Changing a nanobody against a Pontibacter helix-turn-helix protein

The target is a helix-turn-helix domain-containing protein from Pontibacter: MLTPHKTISVPQQLGIKLSYLAEQLDCTNETLLNNIKRDPKHRLYLKAFKIGPKEYRVNWEDAVDFIRRNTVGVEINLQQPEFKKSA

The starting binder is a nanobody, numbered sequentially along its chain: EVQLVESGGGLVQPGGSLRLSCAASGFTFSTYAMAWFRQAPGKEREFVAESLIVDRPFYGASVVGRFTMSRDDSKNTVYLQMNSLRAEDTAVYYCAALRINSFSGDYDYWGQGTLVTVSS

Backbone model:
Amino acid sequence: MLTPHKTISVPQQLGIKLSYLAEQLDCTNETLLNNIKRDPKHRLYLKAFKIGPKEYRVNWEDAVDFIRRNTVGVEINLQQPEFKKSA
Amino acid sequence: EVQLVESGGGLVQPGGSLRLSCAASGFTFSTYAMAWFRQAPGKEREFVAESLIVDRPFYGASVVGRFTMSRDDSKNTVYLQMNSLRAEDTAVYYCAALRINSFSGDYDYWGQGTLVTVSS
């Protein structure tokens, strides 16, 4: 559960790990998995895509929408994604 | 001791209007999201509306455009204005409270409910 005035960091990337998002939101992976499985019309619905049998990713825009719909007094810091140098 | 006490339920004709109230005590009202749920006989409890501390309530699809939720922090009270009532709105309406910035959807406190009957 987040306190008011908390700043949440969201990297601007297409496939944010669910564990990263859970850490930023001060909740468990299980909580977010439950939210992924909700009816899409529920306010706690988290839009995600599956990249493997038990592995989900969240696009940064969907993470921001989820946070903004469901928090009060929380600031979002949009970060540049980390880029690796080309070999 | 936490109490949520709903009131304002009753019998109303289709197309009519009714205003429900939920008076809260025993917790810091400004740190809780407040919600309305309803349960018709033999059915699962259905989400109706939720107001975080800000003035943007969220509504269930079956009531959007007909119901309006409001909150008065100075009176520790939330309201549900129900317009254009239909027979399918007949249910016991419950007030519920959840600490803000929680993502679990498990409401901490529930009222005893108030019955709304929509019938000719």

Nothing here is tested in a lab, so every structure and outcome is a prediction.

Does changing Asn101 to Ile in CDR3 make the nanobody a better binder? No, it is predicted to be worse. Asn101 hydrogen bonds to the backbone of the target's Leu2 and Val72 and rests against Thr71. The Ile side chain cannot form hydrogen bonds, which may be why the complex no longer has a reliable modelled arrangement.

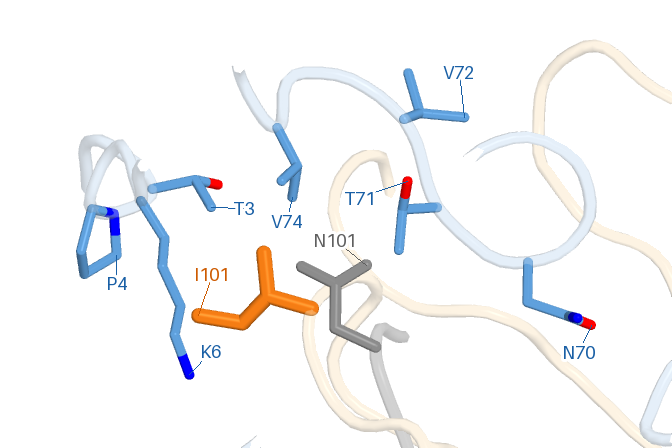
Asn101 to Ile near the target's Thr71 and Val72, with the old side chain gray, the new one orange and target residues blue. Dashes in these pictures mark polar contacts in a single prediction; only those that persist from model to model count as bonds in the text.

Does changing the binder's Asn101 to Pro reduce affinity? Yes, predicted affinity falls, and the binder's placement is again uncertain. Proline lacks both the side-chain amide and the backbone NH, so it probably cannot pair with the target's backbone as Asn does.

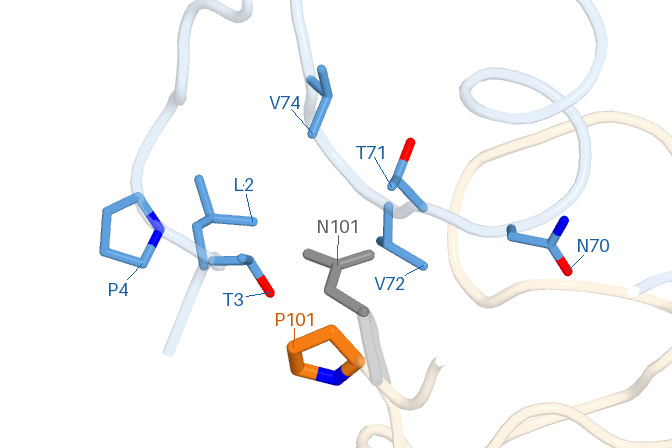
Asn101 to Pro near the target's Leu2, Thr71 and Val72.

Does Phe58 to Leu in CDR2 undermine what the binder already does well? Yes, predicted binding weakens. Phe58 lies against the target's Arg43, and an aromatic face suits arginine's flat, charged tip. Leu offers no such face, a plausible reason that no dependable binding position emerges.

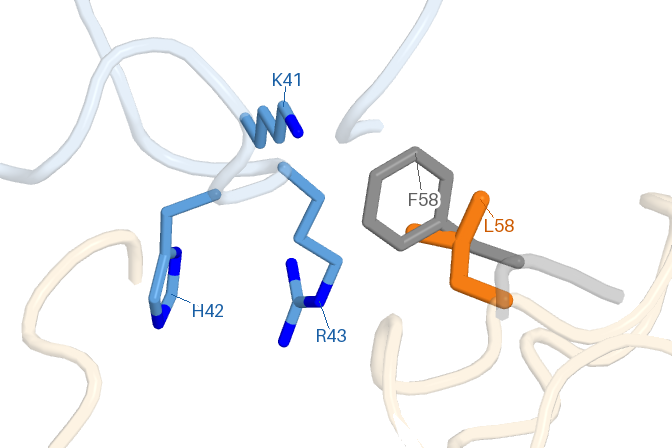
Phe58 to Leu beside the target's Arg43.

Does Ser102 to Thr in CDR3 enhance binding? Yes, binding is predicted to strengthen, and this becomes the best design so far. The contacts don't explain it: Ser102 only grazes the target's Met1 and Leu44, Thr102 has no lasting contact, and the binder's Asn101 gives up a hydrogen bond to target Leu2. The branched side chain may help shape the loop.

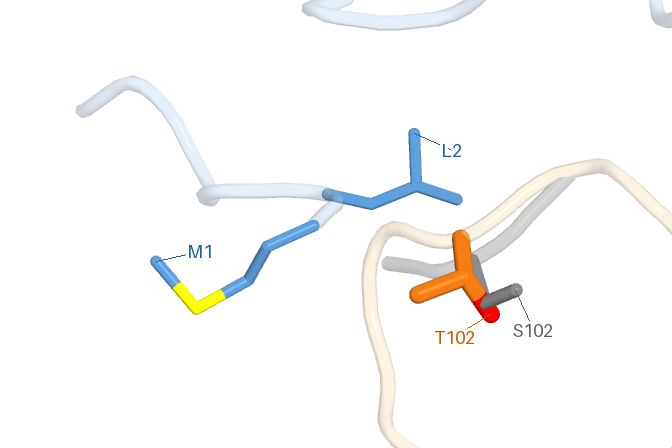
Ser102 to Thr near the target's Met1 and Leu2.

Do Ala33 to Ile in CDR1 and Ile53 to Thr in CDR2 together improve the fit? Yes, modelled binding improves, and both are kept. Ile33 just reaches the target's Arg43, where Ala had no regular contact, and the smaller Thr53 still meets target Val72. The binder's Arg56 also gains a hydrogen bond to the backbone of target Arg68. Neither change can be credited alone.

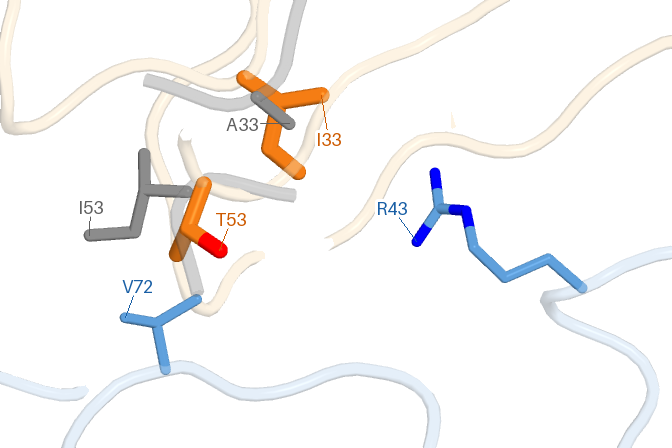
Ala33 to Ile and Ile53 to Thr, with the target's Arg43 and Val72.

Does Pro57 to Leu in CDR2 make a better binder? Yes, by prediction it does, and Leu57 joins the best design so far. Neither residue holds a contact with the target, but neighboring Phe58 now also lies against target Arg69. Removing proline's rigid ring may let the loop settle differently.

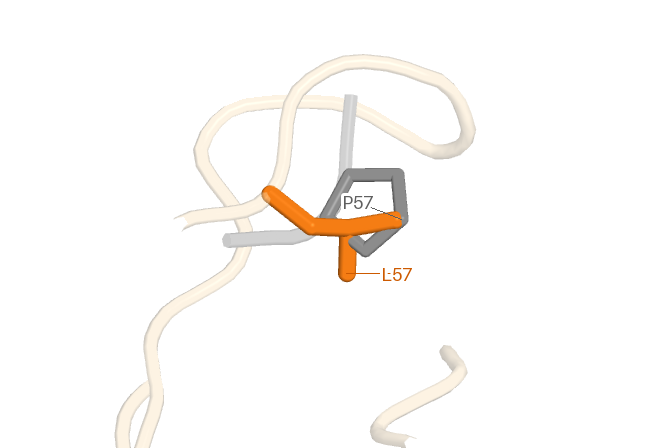
Pro57 to Leu, with no target residue close enough to draw.

Does Ser104 to Gly in CDR3 reduce affinity? Yes, computed affinity drops, so Ser stays. Ser104 makes a backbone hydrogen bond with the target's Arg38, whereas Gly only brushes target Thr31, Arg38 and Leu44. Glycine's extra flexibility may make that bond harder to hold.

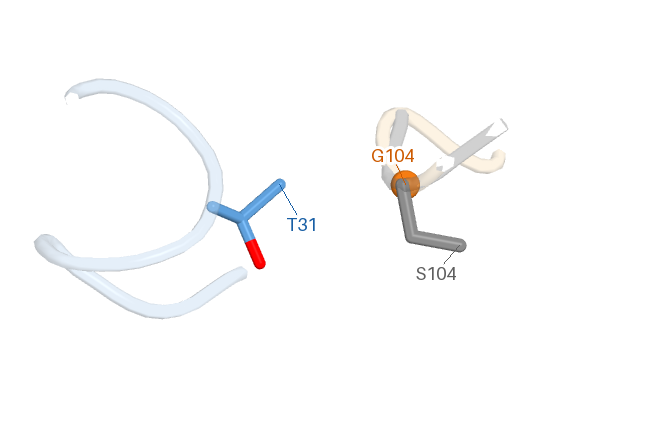
Ser104 to Gly near the target's Thr31.

Do Leu52 to Ile in CDR2 and Ile100 to Phe in CDR3 undermine the best design so far? Yes, the pair is predicted to bind less well and is dropped. Leu52 spans the target's Arg43 and Asn70, while Ile keeps only Arg43. Phe100 meets target Val72 as Ile did, and the binder's Asn101 regains a backbone pairing with target Leu2. Losing Asn70 may matter, but the two changes are not separated.

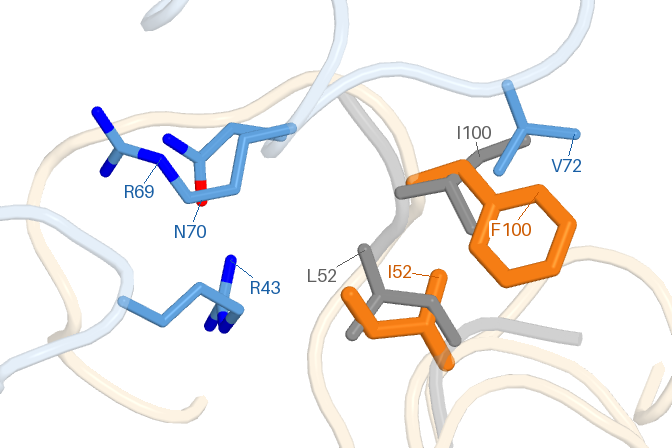
Leu52 to Ile and Ile100 to Phe, with the target's Arg43, Asn70 and Val72.

Does Gly105 to Lys in CDR3 enhance binding? No, predicted binding is much weaker. Both residues merely skim the target's Arg38 and Leu44, but with Lys the binder's Arg99 loses target Met1, and its Asn101 and Phe103 stop nestling against target Leu2. A long, positive side chain near Arg38 may displace the loop, or the loop may need glycine's backbone freedom.

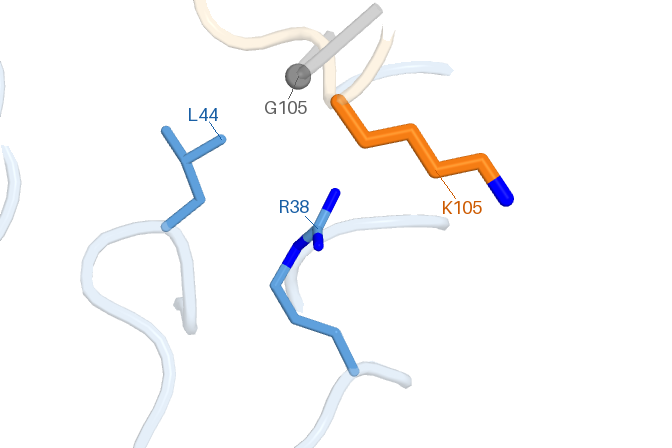
Gly105 to Lys beside the target's Arg38 and Leu44.

Does Glu50 to Gln in CDR2 improve complementarity? No, modelled binding worsens sharply, with no trustworthy placement of the binder. Glu50 sits against the target's Arg43 and forms a salt bridge with it. Gln has nearly the same shape but no charge, which suggests that the charge is what counts.

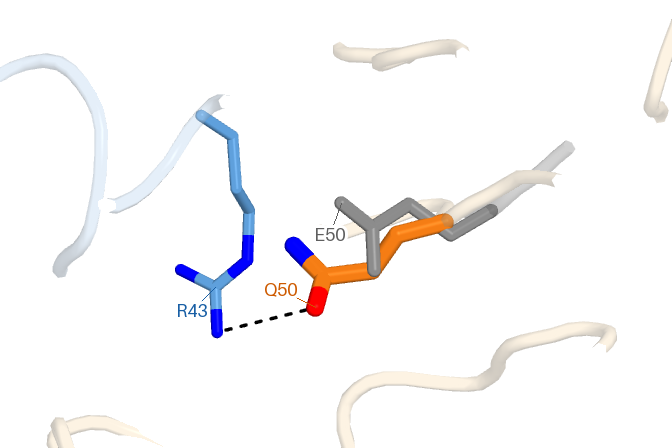
Glu50 to Gln beside the target's Arg43.

Does reverting the binder's Ile33 to Ala and Thr53 to Ile make it better? No, it is predicted to be about the same, so Ile33 and Thr53 stay. The faint touch on target Arg43 goes, position 53 still meets target Val72, and the binder's Arg56 gains a hydrogen bond to the backbone of target Arg69. With Leu57 present, the earlier pair of changes seems to matter little.

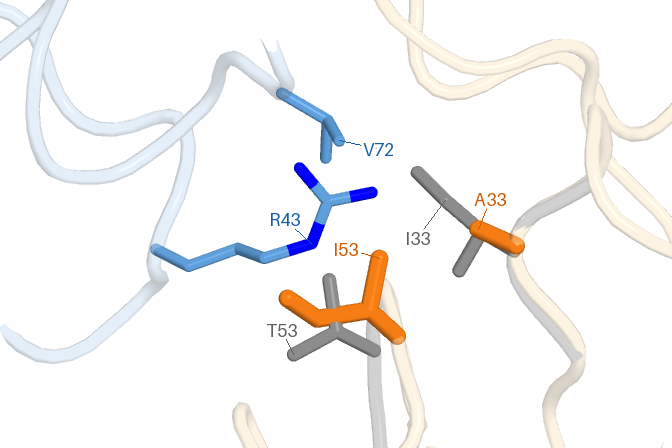
Ile33 to Ala and Thr53 to Ile, with the target's Arg43 and Val72.

Do the binder changes Ile33 to Arg and Leu52 to Val reduce affinity? Yes, expected affinity falls steeply. Arg33 puts a positive charge close to the target's Arg43, and the shorter Val52 loses target Arg43 and Asn70, only grazing Val72. New hydrogen bonds from the binder's Asn101 to target Leu2 and Tyr107 to target Arg43 do not compensate. Repulsion, lost packing or both could be responsible.

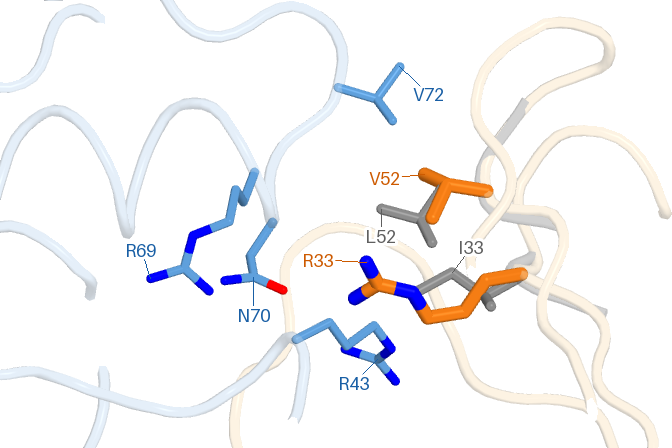
Ile33 to Arg and Leu52 to Val, with the target's Arg43, Asn70 and Val72.

Does changing the binder's Asn101 to Asp undermine its hold on the target? Yes, the predicted loss is large. The hydrogen bonds to the backbone of target Leu2 and Val72 give way to a faint contact with Lys6. The binder's Phe58, Arg99 and Phe103 also lose target Arg69, Met1 and Leu2, respectively. Asp matches Asn in size but cannot donate side-chain hydrogen bonds, so the site seems to need a donor.

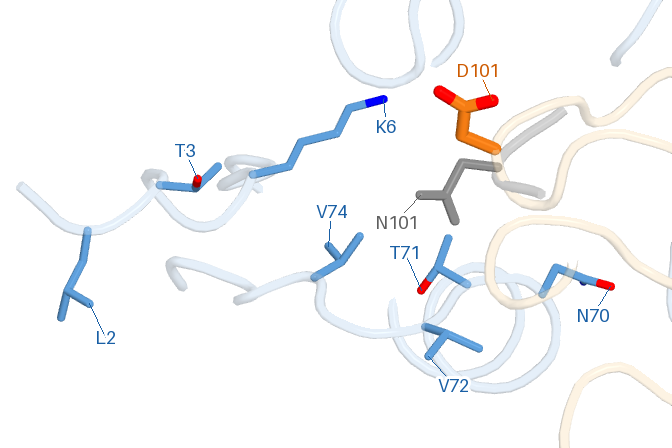
Asn101 to Asp among the target's Leu2, Lys6, Thr71 and Val72.

Does the binder's Ile33 to Tyr enhance binding? No, computed binding is essentially unaltered, and Ile stays. In place of a light touch on target Arg43, Tyr hydrogen bonds to the backbone of target Asn70 and leans on Val72. The binder's Arg56 gains a bond to the backbone of target Arg69, but its Ile100 loses Val72, so gains and losses may cancel.

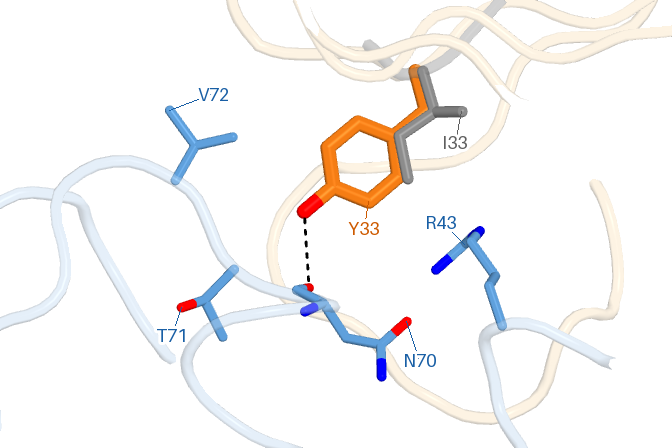
Ile33 to Tyr near the target's Arg43, Asn70 and Val72.

Do Ile100 to Val and Asn101 to Ser in CDR3 improve the fit? No, predicted binding is far worse, and the binder's position becomes uncertain. Both side chains get shorter, possibly too short to keep Ile100's contact with target Val72 and Asn101's bonds to the target backbone. The other Asn101 results cast suspicion on Ser, though Val may contribute.

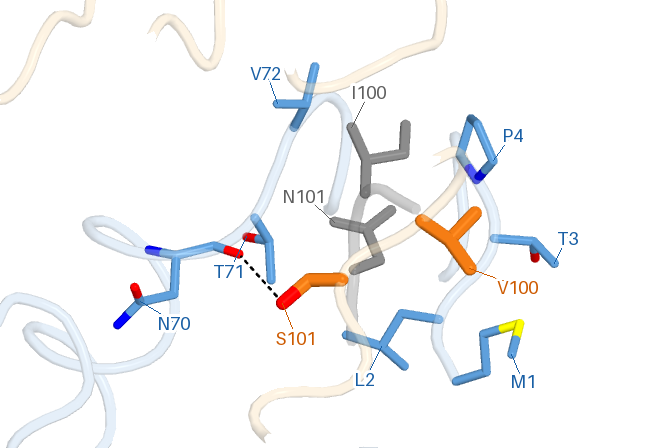
Ile100 to Val and Asn101 to Ser, with the target's Leu2, Thr71 and Val72.

Does Phe58 to Lys make the nanobody a better binder? No, it is predicted to be much worse. Phe58 rests against the target's Arg43 and Arg69, while Lys only skims target Lys41 and Arg43. The binder's Leu52, Arg99 and Asn101 also lose packing with target Arg43, Met1 and Leu2, respectively. Like charges probably repel here, and the earlier Leu result suggests that the missing ring matters too.

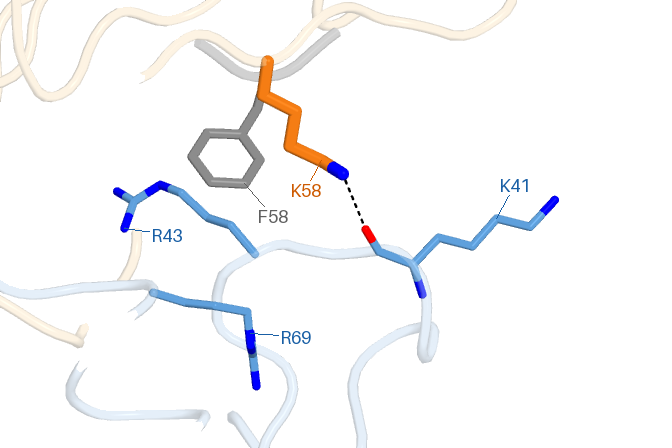
Phe58 to Lys near the target's Lys41, Arg43 and Arg69.

The best design overall carries Ala33 to Ile, Ile53 to Thr, Pro57 to Leu and Ser102 to Thr. It is predicted to bind far better than the start, with a confidently modelled interface: EVQLVESGGGLVQPGGSLRLSCAASGFTFSTYIMAWFRQAPGKEREFVAESLTVDRLFYGASVVGRFTMSRDDSKNTVYLQMNSLRAEDTAVYYCAALRINTFSGDYDYWGQGTLVTVSS

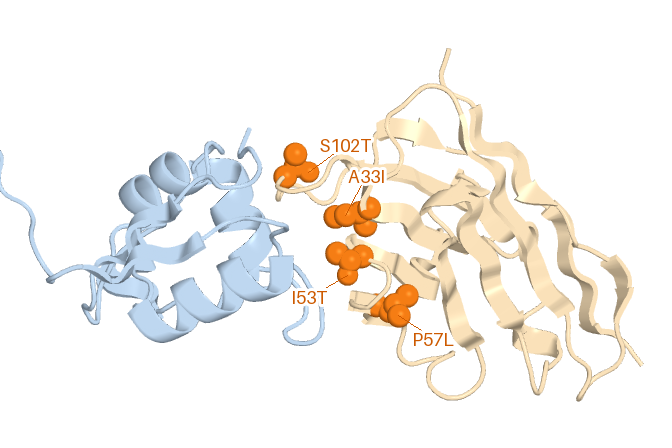
The final complex, with the target pale blue, the binder pale orange and side chains that differ from the start as orange spheres.

The predictions favor a binder that surrounds the target's Arg43 with a negative charge at position 50, Leu at 52 and an aromatic ring at 58, with the latter two also reaching target Asn70 and Arg69, respectively. The binder's Arg56 bonds to the backbone of target Arg68 and Thr71, while its Thr53 and Ile100 cover target Val72.

In CDR3, the predictions favor Asn101 for its hydrogen bonds to the backbone of target Leu2 and Val72, along with Ser104 and Gly105 near target Arg38. The binder's Phe103, never varied, sits among target Leu2, Leu25, Cys27, Leu44, Phe66, Asn70 and Thr71, a largely hydrophobic site suited to a big nonpolar ring.

Binder position 33 tolerates uncharged side chains of several sizes, and Leu57 and Thr102 appear to help indirectly. The predictions argue against replacing Asn101, neutralizing Glu50, removing the ring at 58 or adding positive charge near the target's Arg38 and Arg43.